# Tuning a nanobody against a bacterial short-chain dehydrogenase-reductase

Let us begin with a glutamate. It sat on a helix near the end of our target, a bacterial short-chain dehydrogenase-reductase protein, and offered a nanobody both its charged side chain and its backbone. Every structure and binding effect here was predicted by a model, and none should be taken as an experimental result.

The target sequence: MSQEKHDLGREYYKKVYADTLPEMPERGKFAFFDYMLETLFGTLWADEESLSIRDRRLVILGVIMSVGSNDLFSIQARAALMNKELSLKELEQIIITGTQYCGYPKVAAFNAILKELMDEFPENK

The starting nanobody: EVQLVESGGGVVQPGGSLRLSCAASGFTSVSYIDYWYRQAAGIERELIAAIFPNGKTNYVDSVKGRFTISRDNSENTMYLQMNSLRAEDTGLYYCARRRITLTGGEWSFSPVDSWGQGTLVTVSS

In silico complex, binder last:
């Protein structure tokens, strides 16, 4: 992968997560992260013409709810709120929708995360 | 293990100002979401201000425009500048911190579960 693709990947890493996550390791230290920055962020996320960041976020939130990762859901939901991609009302509907397909017992975990986000983002409706 | 120590509380007249400090110990190579909470007598602890790793801030309506949260990452210290103080601002003020780490290729959020003794702010005529 080129340095140009890597730099674009770091730009989109920051954009996608609303600059709320730590820096990824330096290029060349871990091939896994180099591929992630250059492919996932620098190629896939950077292709906003094919699918917007918001729409890709919705897909990923669905995948995360199916896997059952509370931390990943919290990270993506905060980024969506900070970037104003989604409202708290939309997040509630996303959780309700995902619960119907993933099973009712998971509602409590994601609903608890939503309650935390309501406190952190009092201006989002 | 993260330890938080609040200071700067005191007695002040209505309309006065105070600056609260929160000295943190623990990890310095990670990102944090930092918070101020307050607790008036007989009331549950309430979140009043948050500052995110990208520097964006959120406030509850009762303090917006009067209070400013800030952070000095080089000193591992956060602050709450409190202006135009009112009697209803009387209470114990706590800082809190949520750690964001990358471990083994996965992002992790700490819970907000560590609390200091607080610093008392009394606004009285």
């Amino acid at each position: 992968m080129s340095q140009e693709k890597h730099d674009l990947g770091r730009e989109y890493y920051k954009k996608v997560y609303a600059d709320t996550l730590p820096e990824m390791p330096e290029r060349g230290k871990f091939a896994f992260f180099d591929y992630m920055l250059e492919t996932l962020f620098g190629t896939l996320w950077a292709d906003e013409e094919s699918l917007s960041i918001r729409d890709r976020r919705l897909v990923i939130l669905g995948v995360i709810m199916s896997v059952g990762s509370n931390d990943l859901f919290s990270i993506q939901a905060r980024a969506a709120l900070m970037n104003k991609e989604l409202s708290l009302k939309e997040l509630e509907q996303i959780i309700i929708t995902g619960t119907q397909y993933c099973g009712y017992p998971k509602v409590a975990a994601f609903n608890a995360i939503l309650k935390e986000l309501m406190d952190e983002f009092p201006e989002n409706k | 293990e993260v330890q938080l120590v609040e200071s700067g509380g005191g007695v002040v007249q209505p309309g006065g100002s105070l600056r609260l400090s929160c000295a943190a110990s623990g990890f310095t190579s990670v990102s944090y979401i930092d918070y101020w909470y307050r607790q008036a007598a007989g009331i549950e602890r309430e979140l009043i201000a948050a500052i995110f790793p990208n520097g964006k801030t959120n406030y509850v309506d009762s303090v917006k425009g009067r209070f400013t949260i800030s952070r000095d990452n080089s000193e591992n210290t956060m602050y709450l500048q409190m202006n135009s103080l009112r009697a209803e601002d009387t209470g114990l003020y706590y800082c809190a911190r949520r750690r964001i780490t990358l471990t083994g290729g996965e992002w992790s959020f700490s819970p907000v579960d560590s609390w200091g003794q607080g610093t008392l702010v009394t606004v009285s005529s």

Numbered sequentially along each chain, with no antibody scheme, that glutamate was Glu120, and it met the binder's Tyr35, Asn58 and Arg98. The target also presented helical Asp71, Ile75, Arg78 and Met82, and a loop including Ala18 through Pro22. Each variant was made from, and compared with, the best design so far, the incumbent.

## Ser108Arg

Our first mutation, Ser108Arg in CDR3, was classified as neutral for predicted affinity. Serine had only grazed the target's Asp71, whereas arginine lay against it and formed a salt bridge. Meanwhile the binder's Ile33 lost contact with target Arg78, perhaps offsetting the gain. The start remained the incumbent.

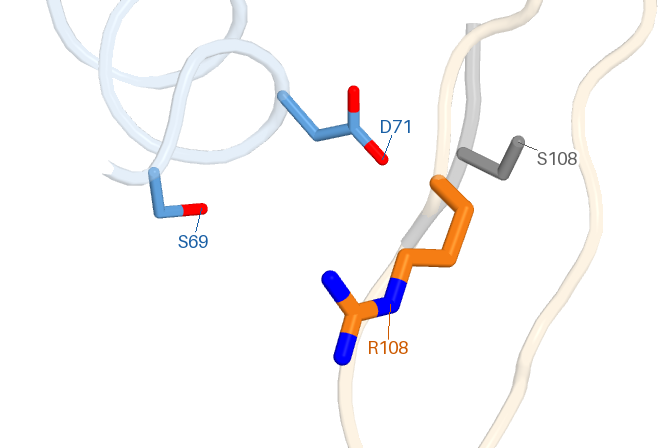
Ser108Arg is shown with target Ser69 and Asp71, the old side chain in gray, the new in orange and target residues in blue. These views use one predicted model apiece and draw its polar contacts as dashes; the description keeps to bonds found in a majority of the models.

## Ser31Ala, Thr103Val and Ser108Arg

Binding was modelled for Ser31Ala, Thr103Val and Ser108Arg, which together neither helped nor hurt. In CDR1, alanine rested on the target's Pro22 as serine had, while CDR3 position 103 still had no lasting partner. This time Arg108 merely brushed target Asp71. The binder's Val30 gained target Pro22, but its Trp107 lost target Tyr13. Nothing was carried forward.

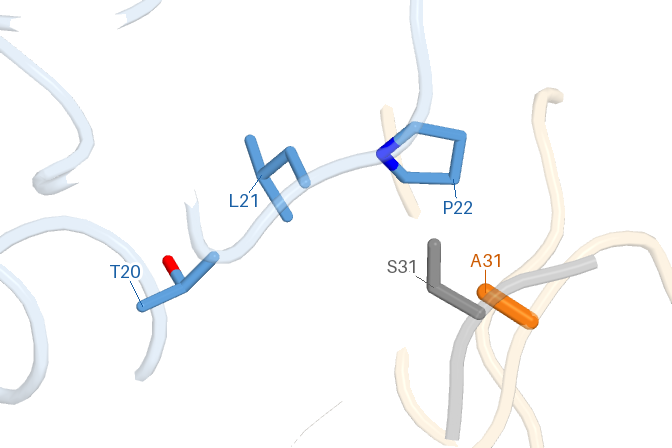
Ser31Ala is shown beside target Thr20, Leu21 and Pro22.

## Phe52Glu

Binding-wise, the Phe52Glu variant was predicted to be severely impaired. This CDR2 phenylalanine had nestled against the target's Met82 and Phe121; with glutamate, the nanobody could not be placed reliably. A charge was presumably a poor partner for that hydrophobic patch, and the incumbent stayed.

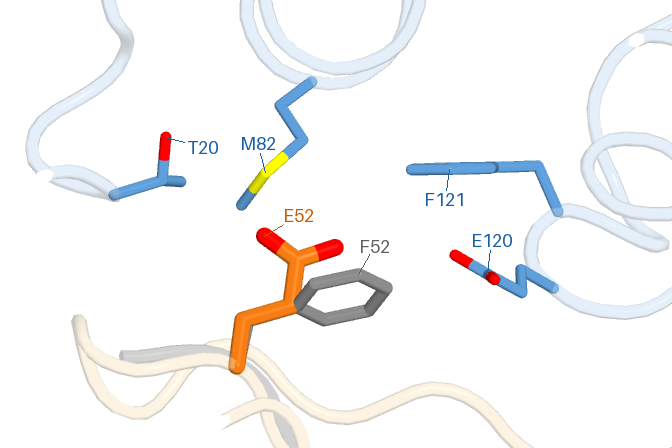
Phe52Glu is overlaid on the incumbent's pose, with target Met82, Glu120 and Phe121.

## Lys56Trp and Asn58Leu

The prediction classed Lys56Trp with Asn58Leu as strongly affinity-reducing. In CDR2, Lys56 had lain against the target's Met82, and Asn58 had hydrogen-bonded to the backbone of target Glu120. No dependable binding arrangement emerged, and the pair was dropped. Leucine's side chain cannot make that bond, although either mutation could have been responsible.

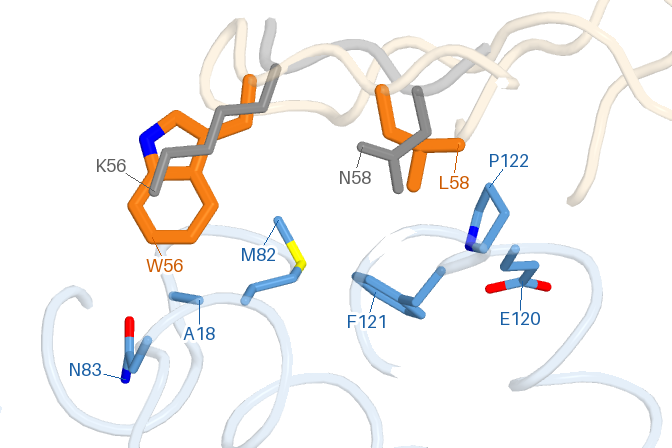
Lys56Trp and Asn58Leu appear with target Met82, Glu120 and Phe121.

## Trp107Thr

We come to Trp107Thr, which helped computed binding. The CDR3 tryptophan had spanned the target's Tyr13, Leu21, Pro22 and Ile75, and the smaller threonine kept only Leu21 and Ile75. The binder's Leu102 also left target Phe33, and its Phe109 left target Ser74. These losses did not explain the improvement, but the variant became the incumbent.

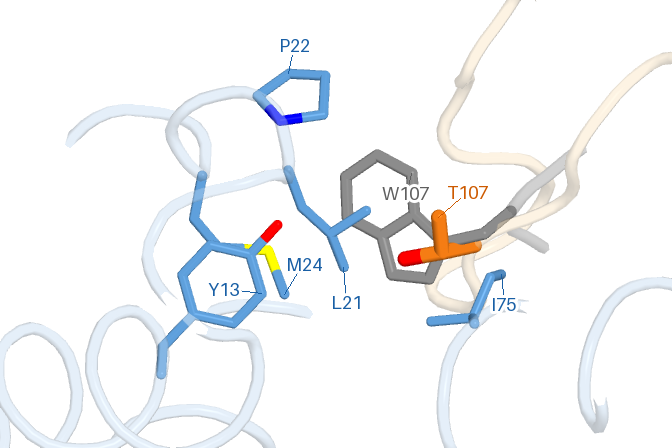
Trp107Thr is shown among target Tyr13, Leu21, Pro22 and Ile75.

## Ser31Leu, Phe52Ser and Pro53Thr

In expected binding, the variant with Ser31Leu, Phe52Ser and Pro53Thr was greatly impaired, and it was discarded. Ser31 had skimmed the target's loop, Pro53 had rested on Thr20 there, and Phe52 had covered target Arg78, Met82 and Phe121. The new complex was too uncertain to interpret. Losing the aromatic ring was a plausible cause, though not isolated here.

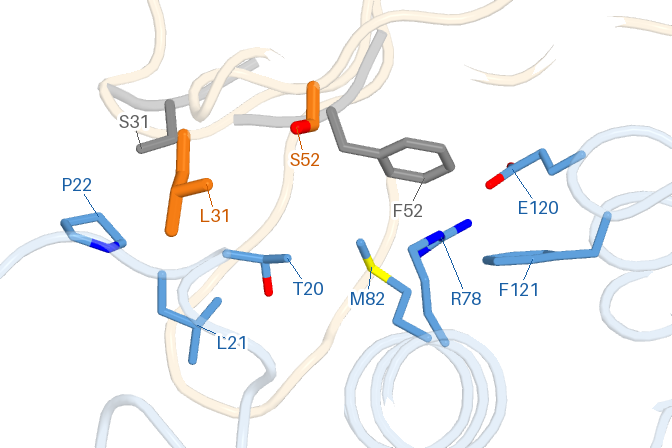
Phe52Ser and Ser31Leu are overlaid on the incumbent's pose, with target Pro22, Arg78, Met82 and Phe121.

## Lys56Trp, Asn58Arg and Glu106Met

The mutant combining Lys56Trp, Asn58Arg and Glu106Met was classified as sharply reducing predicted affinity. It had no convincing placement and was not kept. Glu106 in CDR3 had held no stable contact, so suspicion fell again on the CDR2 pair that had engaged the target's Met82 and Glu120.

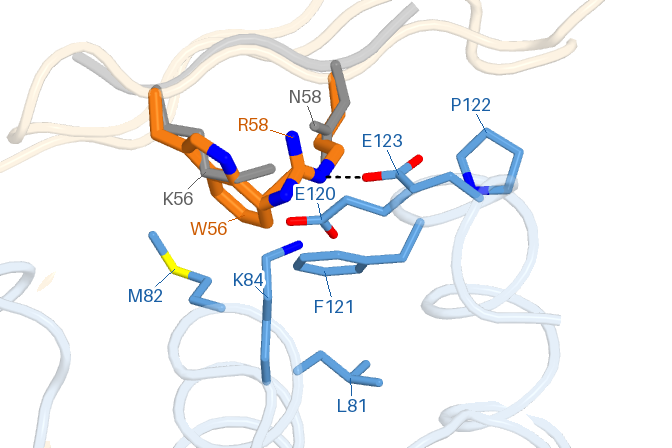
Asn58Arg and Lys56Trp appear with target Met82, Glu120 and Glu123.

## Asn58Trp and Glu106Tyr

Binding was computed for Asn58Trp with Glu106Tyr, which hurt it badly. Again the model settled on no reliable complex, and the incumbent stood. Notice that the binder's Lys56 was intact this time. That strengthened the inference that its small, polar Asn58 suited the target backbone at Glu120, although position 106 had changed too.

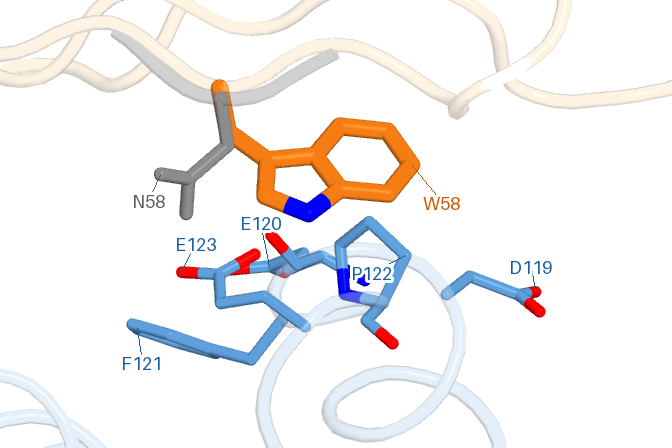
Asn58Trp is overlaid on the incumbent's pose, beside target Asp119 through Glu123.

## Thr107Trp, Phe109Ile and Val112Leu

As for predicted binding, the variant with Thr107Trp, Phe109Ile and Val112Leu, all in CDR3, was improved. The returning tryptophan touched the target's Tyr13, Leu21, Pro22 and Met24, giving up threonine's contact with Ile75. Where Phe109 had touched only target Arg78, isoleucine also reached Asp71 and Ile75, and its backbone hydrogen-bonded to Asp71. Position 112 stayed unengaged. The binder's Leu102 regained target Phe33, while its Phe52 lost target Arg78.

Why might tryptophan work here, when removing it had helped? Perhaps the compact, branched isoleucine fitted the helix better and let the ring settle on the target's loop. The mutations were not separated, however, and all passed into the new incumbent.

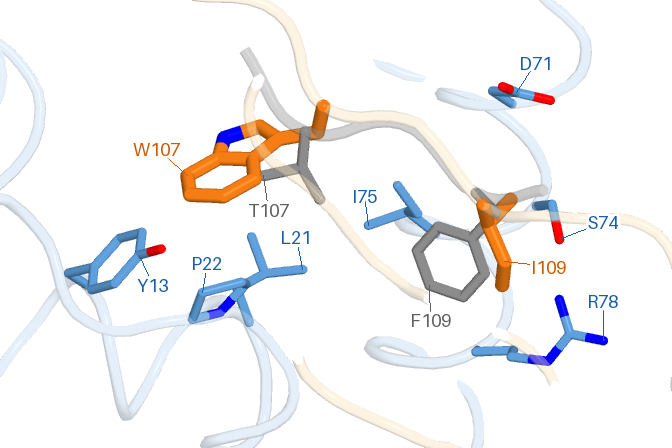
Thr107Trp and Phe109Ile are shown with target Tyr13, Leu21, Pro22, Asp71, Ile75 and Arg78.

## Val30Thr and Ser108Arg

Val30Thr with Ser108Arg was predicted to be affinity-enhancing, and both joined the incumbent. In CDR1, Val30 had grazed the target's Pro22, while threonine had no persistent contact. Arg108, like serine, only skimmed target Asp71 and Ile75. The contacts left this gain unexplained. Ser108Arg alone had been neutral, but in a different background, so neither mutation could claim the credit.

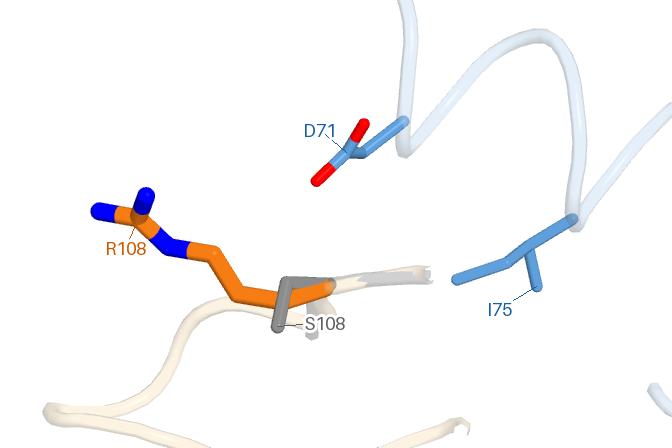
Ser108Arg appears beside target Asp71 and Ile75.

## Glu106Arg

Binding was modelled for Glu106Arg, which made little difference either way. Neither side chain held on to the target. Nearby, the binder's Arg108 gained a salt bridge to target Asp71 as its Ile109 lost the backbone hydrogen bond to that residue, possibly an even trade. The incumbent kept Glu106.

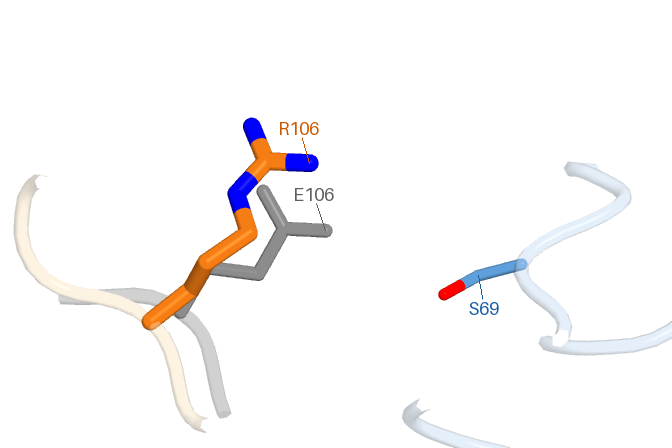
Glu106Arg is shown with target Ser69.

## Ile33Glu, Tyr35Asn and Arg98Gly

With Ile33Glu, Tyr35Asn and Arg98Gly, expected binding was heavily impaired. In CDR1, Ile33 had leaned on the target's Arg78, and Tyr35 had both packed against and hydrogen-bonded to target Glu120. Arg98 in CDR3 had formed salt bridges with target Glu116 and Glu120, despite the like charge of Arg78 nearby. No trustworthy complex remained, and the variant was set aside. Dismantling that network probably outweighed any relief from repulsion.

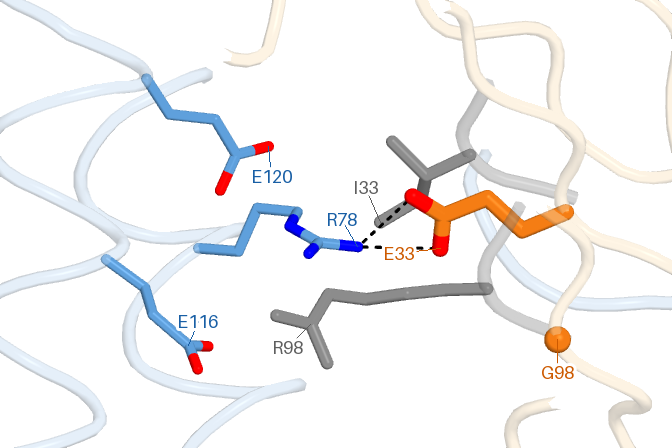
Arg98Gly and Ile33Glu appear with target Arg78, Glu116 and Glu120.

## Asn58Ile, Tyr59Asp and Gly105His

The prediction classed Asn58Ile, Tyr59Asp and Gly105His together as strongly affinity-reducing, so the incumbent stayed. Position 58 exchanged its hydrogen bond to the target's Glu120 backbone for contact with Met82. Its CDR2 neighbour, position 59, lost a faint touch on target Pro122. In CDR3, histidine pressed on target Phe32, where glycine had only brushed Phe32 and Phe33.

Other contacts moved too. The binder's Phe52 left target Phe121 for Thr20 and Arg78, its Pro53 slid from target Thr20 to Pro22, and its Ile33 lost target Arg78. One reading was that CDR2 slipped without its hydrogen bond.

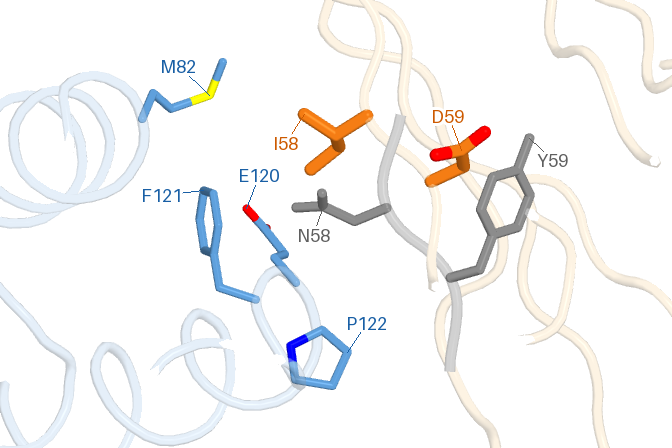
Asn58Ile and Tyr59Asp are shown with target Met82, Glu120, Phe121 and Pro122.

## Pro53Phe

Binding was computed for Pro53Phe, which hurt it. Proline had touched the target's Thr20, and phenylalanine extended to Leu21 and Pro22. The binder's Arg108 gained a salt bridge to target Asp71, and its Trp107 swapped packing on target Tyr13 for a hydrogen bond. However, binder Ile33 and Ile100 lost target Arg78 and Leu21, respectively. The bulky ring may have displaced useful packing, and proline was retained.

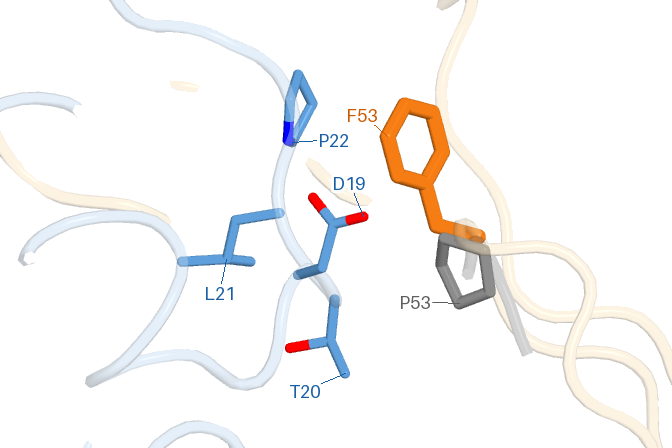
Pro53Phe appears beside target Asp19 through Pro22.

## Phe52Trp

Binding-wise, the Phe52Trp variant was predicted to be impaired. Tryptophan kept the target's Met82 and Phe121 and added Arg78, which the binder's Ile33 lost. The larger ring perhaps crowded its neighbour, and the incumbent kept phenylalanine.

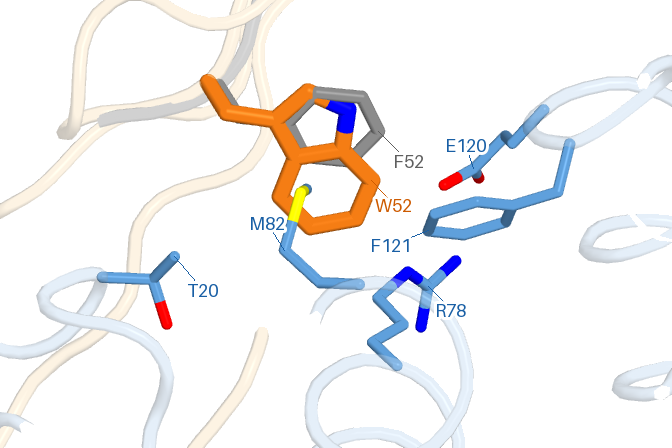
Phe52Trp is shown with target Arg78, Met82 and Phe121.

## Val30Thr, Ser108Arg, Phe109Ile and Val112Leu together

The best design overall differed from the start by Val30Thr, Ser108Arg, Phe109Ile and Val112Leu. Its predicted binding was far better, and its interface was modelled confidently.

Its sequence: EVQLVESGGGVVQPGGSLRLSCAASGFTSTSYIDYWYRQAAGIERELIAAIFPNGKTNYVDSVKGRFTISRDNSENTMYLQMNSLRAEDTGLYYCARRRITLTGGEWRISPLDSWGQGTLVTVSS

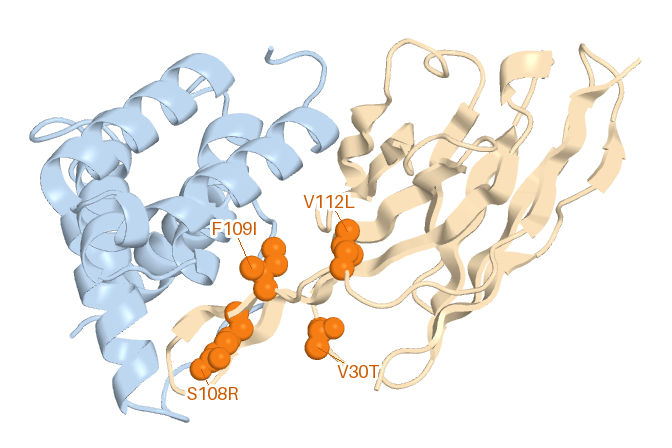
The whole complex is shown with the target in pale blue, the binder in pale orange and side chains differing from the start as orange spheres.

So what did this target want? Around its Glu120, the predictions favored polar partners: the binder's Tyr35 for hydrogen bonding, Asn58 for the backbone, and a positive Arg98 that also reached target Glu116. Alongside them, framework Leu47 covered target Asp119 and Glu120, and Lys64 paired with target Glu123.

Against the target's Met82 and Phe121, they favored phenylalanine at binder position 52 over a charged or larger residue, with Ile33 resting on target Arg78. The target's loop was met by the compact Ser31, Pro53 and Asn54. In CDR3, the best combination was hydrophobic, placing Trp107 on target Tyr13, Leu21 and Pro22, Ile109 on Asp71 and Ile75, Ile100 on Leu21, and Leu102 on Phe33.

The predictions argued against bulk at binder position 53, against stripping the partners of target Glu120, and against replacing Asn58, although it was never mutated alone. Above all, an added contact, even a salt bridge, did not guarantee better predicted binding when another was lost in exchange.